The target is the DUF86 domain-containing protein from Desulfurococcus.

Target sequence: MHLNELASLIRTLVDDYEKLIDQGKILKSLHDKEQVDLFISEASKLLDSSARILPEAKLVVSTHSLGDPIVKHISVYYRMLKLISIRYIVDLLEEALPVYQGMPEVLSELQRLLAGFKKLEDTL

Starting binder sequence: MSSVEKYLKEFAAVLPEFPDLFSPKVREHLKREEDSLKSKSPEEVKADVEALALFVERRRRRRAAA

Folding the sequences together gives this model.
Amino acid sequence: MHLNELASLIRTLVDDYEKLIDQGKILKSLHDKEQVDLFISEASKLLDSSARILPEAKLVVSTHSLGDPIVKHISVYYRMLKLISIRYIVDLLEEALPVYQGMPEVLSELQRLLAGFKKLEDTL
Amino acid sequence: MSSVEKYLKEFAAVLPEFPDLFSPKVREHLKREEDSLKSKSPEEVKADVEALALFVERRRRRRAAA
Repeated sequence: MHLNELASLIRTLVDDYEKLIDQGKILKSLHDKEQVDLFISEASKLLDSSARILPEAKLVVSTHSLGDPIVKHISVYYRMLKLISIRYIVDLLEEALPVYQGMPEVLSELQRLLAGFKKLEDTL
Repeated sequence: MSSVEKYLKEFAAVLPEFPDLFSPKVREHLKREEDSLKSKSPEEVKADVEALALFVERRRRRRAAA
């Protein structure tokens, strides 16, 4: 993957995580399935794109000089996602599970997402 | 005191309007990562610190725009 393309993709990931964190605040209280499905859909898309992009970013950060401005850009955003953003989503999901115990379909999807983001976090 | 811990303290003290930004779970996670930072180059540590600062600044901008 070209470094400029990777830099653009990781910046988009950062934007998407920020949006998802904001959307995920609704999970602190009980909402209907339709509202939560919007979060589940966006989180699923973000998990998939993260799994494609972040391994490439990890490789670049580990094999290239941070003196290159493009590599520095990729490195800063990759570290933001690894150190904070993914953990924030994991915490949101963990806190949502007890809230949605009465909604089995929603609970099942939140548990699937939680396992997915935990696996992603573990690989980085 | 590590560079990461120093920046977390500074941001936590200045940004009380974002109480969930550095929740106990996030702070505990970053403390676990602090030992891994000891094996990193100075450039890598600086990049980690910049990432934390950038995250805070981007969160501030999103809340101001809402």

All structures and binding effects described here were predicted by computation, not measured.

## Round 1

The predicted effect of H29Y+E44R+L54K on the starting binder was strongly negative. H29 had hydrogen-bonded to the backbone of target L83, E44 had lain against target R79, and L54 against target Y77 and M80. The variant could not be placed reliably. Arginine beside another arginine, or lysine in a hydrophobic patch, could each explain this. The starting design remained the parent, the best design so far.

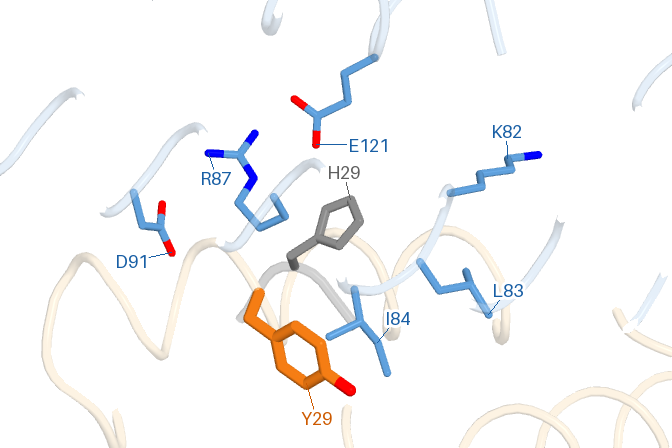
H29Y overlaid on the parent's pose near target L83 and R87, with the old side chain gray, the new one orange and target residues blue. The close-ups each come from a single predicted structure, whose polar contacts are dashed; the text goes by what most predictions agree on, which may be fewer bonds.

## Round 2

K25Y+R58F scored far below the parent. Binder K25 had formed a salt bridge with target E94, and R58 had paired with target D15 and E18. No dependable binding mode emerged, plausibly because aromatic rings cannot supply the positive charge that complements these acidic residues.

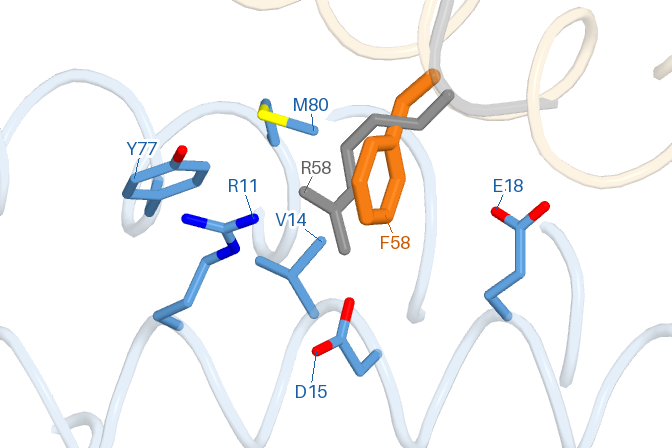
R58F with target V14, D15, E18 and M80.

## Round 3

With A51L+R58S, predicted affinity was much lower. The binder's small A51 had nestled among target V76, R79 and M80, where leucine may not fit, while serine lacks the reach and charge of R58. The variant's placement was uncertain, and either edit could have been responsible.

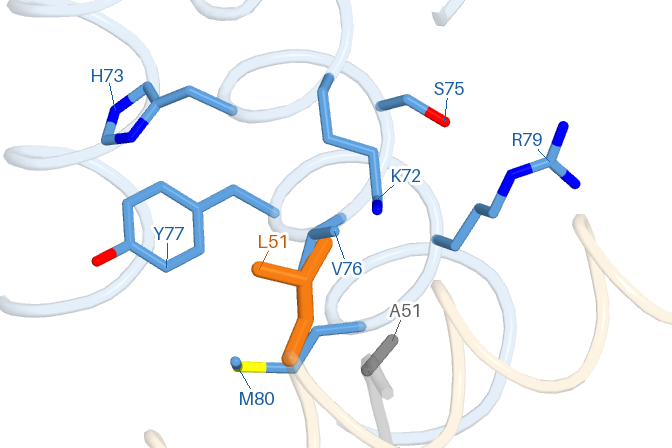
A51L overlaid on the parent's pose among target V76, R79 and M80.

## Round 4

V26Q+D48T was computed to be favorable and became the new parent. V26 had only grazed target D91, whereas the longer glutamine rested on target Y88. T48 kept the contact with target L83 but gave up the salt bridge to R79. Elsewhere, binder F55 reached target Y88, and binder K40 no longer sat near the like charge of R79. These gains may have outweighed the lost bridge.

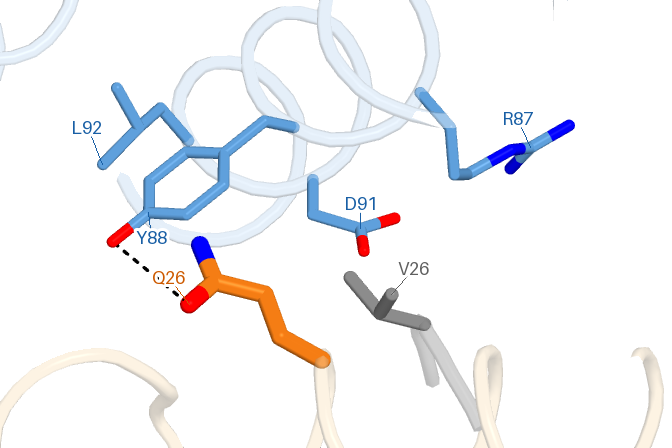
V26Q beside target Y88 and D91.

## Round 5

A47M+E50I scored above the parent, and both edits were carried forward. Alanine at 47 had met only target R79, but methionine also spanned K72 and V76. Binder E50, originally paired with target K72, had by now only glancing contacts, and isoleucine settled against V76. Binder E43 gained target L66, while T48 lost target L83. Better hydrophobic coverage around V76 is a likely explanation.

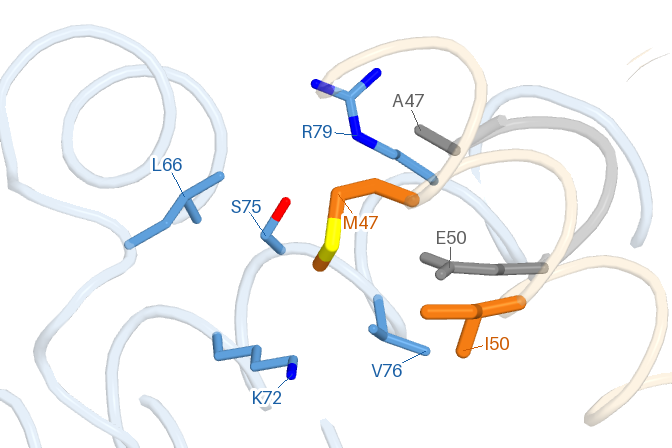
A47M+E50I with target K72, V76 and R79.

## Round 6

Predicted affinity fell sharply with S23R+A51Q+L52H. Binder S23 had been marginal to the interface, but A51 had sat close against the target helix and L52 against target I84. No reliable complex was obtained. Crowding at 51 and added polarity on a hydrophobic face are reasonable suspects.

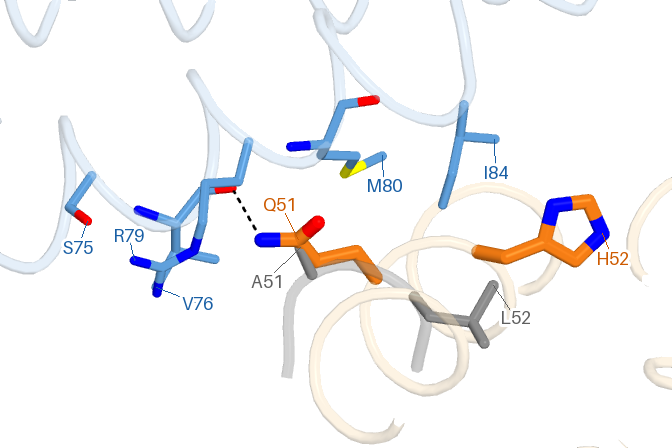
A51Q+L52H near target V76, M80 and I84.

## Round 7

E44W+T48W+F55G was computed to be highly unfavorable. E44 had formed a salt bridge with target R79, T48 had skimmed the surface, and F55 had covered target I21, M80, I84 and Y88. The variant found no clear position on the target. Glycine removes the ring and tends to weaken helices, and the bulky tryptophans may have added crowding.

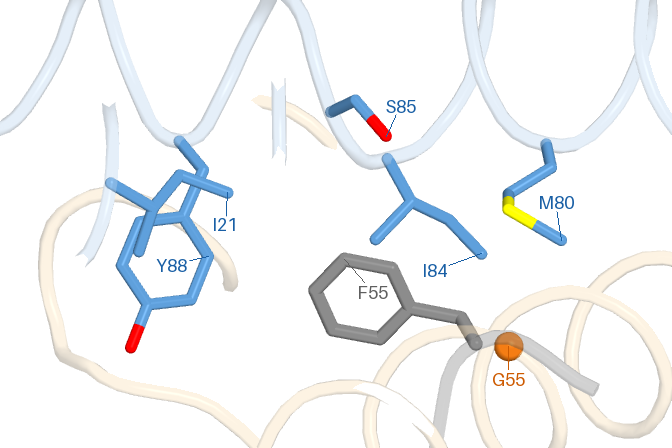
F55G overlaid on the parent's pose near target I21, M80, I84 and Y88.

## Round 8

For K25Y+M47Q, the predicted effect was large and negative. Tyrosine hydrogen-bonded to target R87 and lay against R87 and D91, but forfeited the lysine's salt bridge to target E94. Glutamine at 47 retained target R79 while losing K72 and V76. The new hydrogen bond apparently could not repay the lost charge pairing and packing.

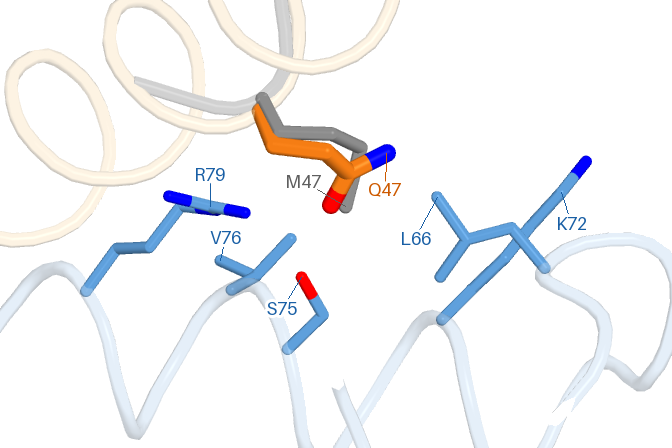
M47Q with target K72, V76 and R79.

## Round 9

L30I+F55R scored far below the parent. Binder L30 had only brushed target I84, whereas F55 had been central to the hydrophobic patch around it. The variant's binding mode was unresolved, but a charge in that patch is probably costly, and the branched isoleucine may also have suited the binder's second helix less well.

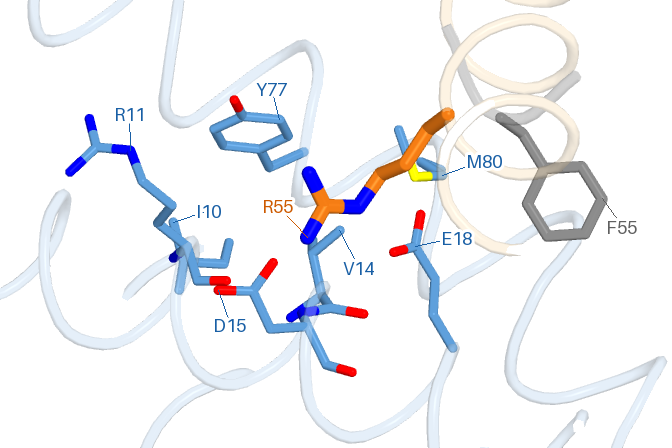
F55R overlaid on the parent's pose, with target V14, E18, Y77 and M80.

## Round 10

I50E+A51R gave much lower predicted affinity. Both original residues had contacted target V76, and the variant could not be positioned with confidence. Glutamate at 50 had been tolerated in the starting design, so suspicion falls more on arginine, a long cation in a tight site beside target R79.

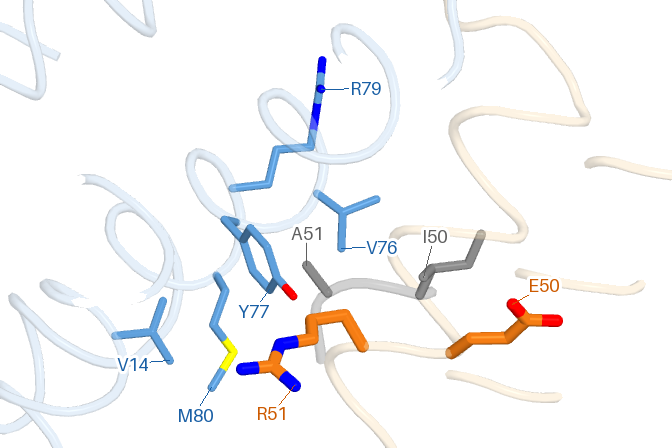
I50E+A51R near target V76, R79 and M80.

## Round 11

The predicted effect of A51G+L52F+R58K was strongly negative. No trustworthy pose was available to show why. Glycine removes the methyl group that had faced target V76, R79 and M80, and phenylalanine adds bulk beside target I84. Lysine keeps the charge at 58, but may not span target D15 and E18 as arginine did.

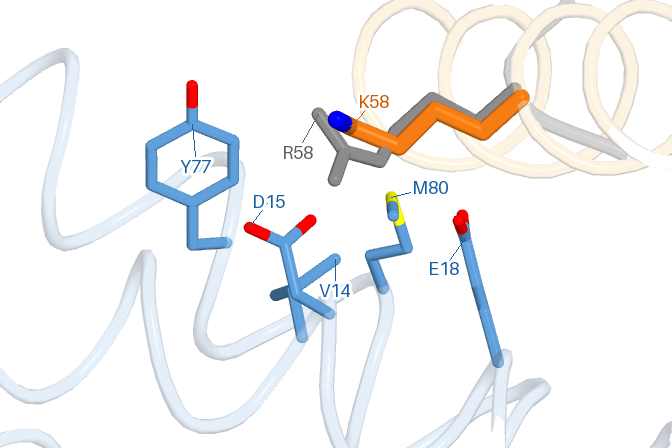
R58K with target V14, D15 and E18.

## Round 12

Q26N+L52F scored below the parent. The shorter amide at 26 left target Y88 and D91 for R87, while phenylalanine touched target L83 as well as I84. Binder D20 gained a salt bridge to target K28 and binder L21 reached Y88, but binder H29 lost its backbone hydrogen bond and K25 its packing against D91. Those losses may have mattered more than the new contacts.

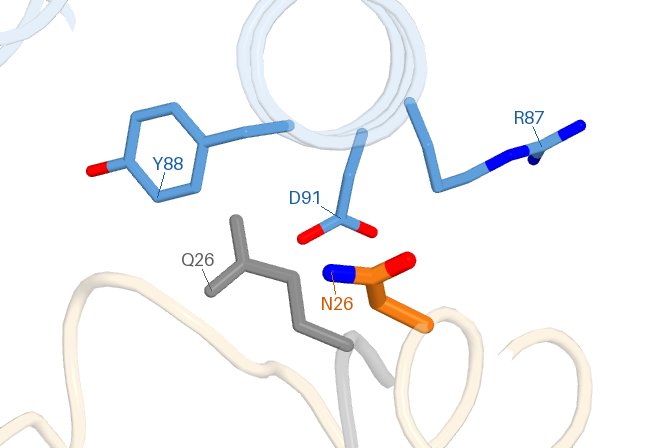
Q26N beside target R87, Y88 and D91.

## Round 13

Q26Y+M47E+L52M was computed to be unfavorable. Position 26 again shifted to target R87, glutamate at 47 kept target K72 and V76 but lost R79, and methionine at 52 scarcely reached target I84. Target Y88 exchanged binder F55 for L21. Rounds 12 and 13 suggest that glutamine suits position 26, although both also altered 52.

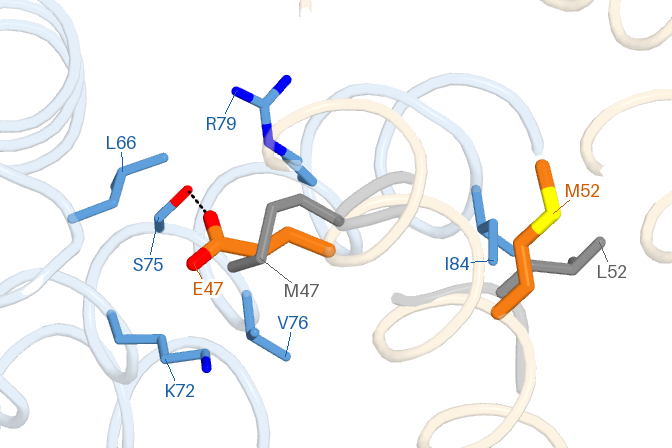
M47E+L52M with target K72, V76, R79 and I84.

## Round 14

Predicted affinity was higher with F18N+S41T+F55Y, which became the parent. Binder loop positions 18 and 41 had no persistent target contact before or after. Tyrosine at 55 held target M80 and I84 but released I21 and Y88, while binder L30 gained target L83 and R58 regained M80. The interface may have settled differently, but the contacts do not clearly explain the improvement.

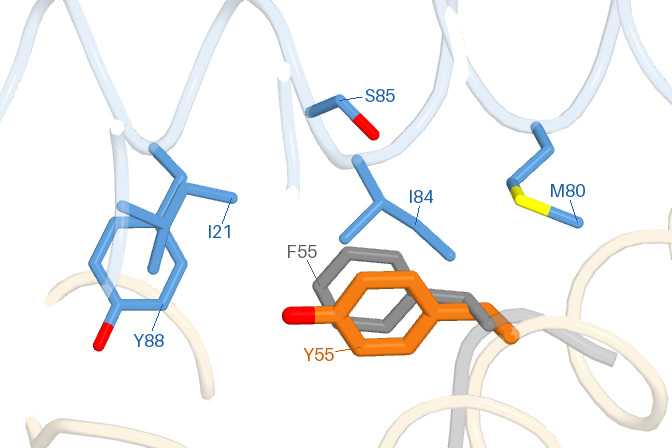
F55Y near target I21, M80, I84 and Y88.

## Round 15

K31R+S36K+V56A had a positive predicted effect and was kept. None of these positions contacted the target consistently in either design, so the benefit was presumably indirect. Binder K25 gained a salt bridge to target E95, and binder L30 and T48 gained target I84 and L83, respectively. Binder L52 lost I84, and R62 lost target K19.

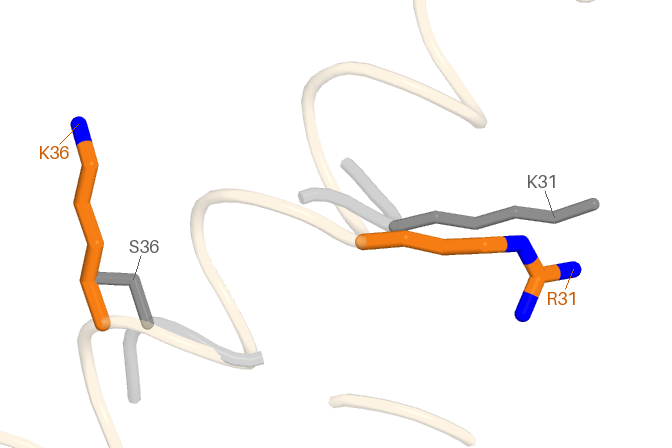
K31R+S36K on the binder, with no target residue near enough to be drawn.

## Round 16

S2T+S23T+D35K left predicted affinity essentially unchanged, and the parent was retained. Binder positions 2 and 35 still made no lasting target contact, and T23 only grazed target Y88. Binder R62 recovered its contact with target K19, to no evident benefit.

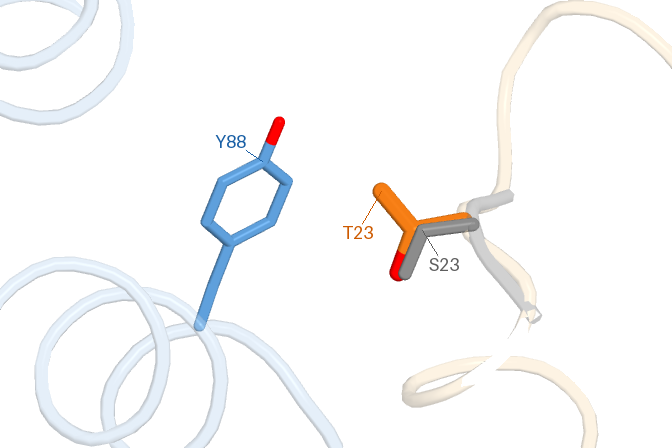
S23T beside target Y88.

## The final design and what the target favors

The best design came from round 15 and scored far above the start. It carried F18N+V26Q+K31R+S36K+S41T+A47M+D48T+E50I+F55Y+V56A, and its interface was predicted with confidence.

Final binder sequence: MSSVEKYLKEFAAVLPENPDLFSPKQREHLRREEDKLKSKTPEEVKMTVIALALYAERRRRRRAAA

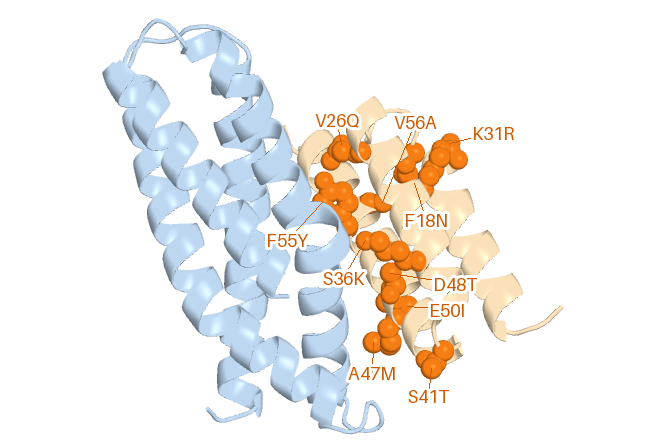
The final complex, with the target pale blue, the binder pale orange and side chains that differ from the start as orange spheres.

The predictions favor a largely hydrophobic face on the binder's third helix. M47 covered target L66, K72 and R79, I50 met target V76, and L52 and L54 lay against target L83 and the Y77 and M80 patch, respectively. Alanine appears to suit the tight site at 51, and an aromatic ring at 55 suits target M80 and I84.

Around this core, they favor complementary charges: binder R58 with target D15 and E18, R59 and R62 with target D22, E44 with target R79, and K25 with target D91 and E95. On the binder's second helix, Q26 rested on target Y88, H29 hydrogen-bonded to the backbone of target L83, and L30 covered L83 and I84.

Because edits always came in groups, each preference is an inference. With that caution, the predictions argue against replacing binder A51 or R58, trading K25 for tyrosine, making 47 polar, putting charge at 54 or 55, or removing the ring at 55.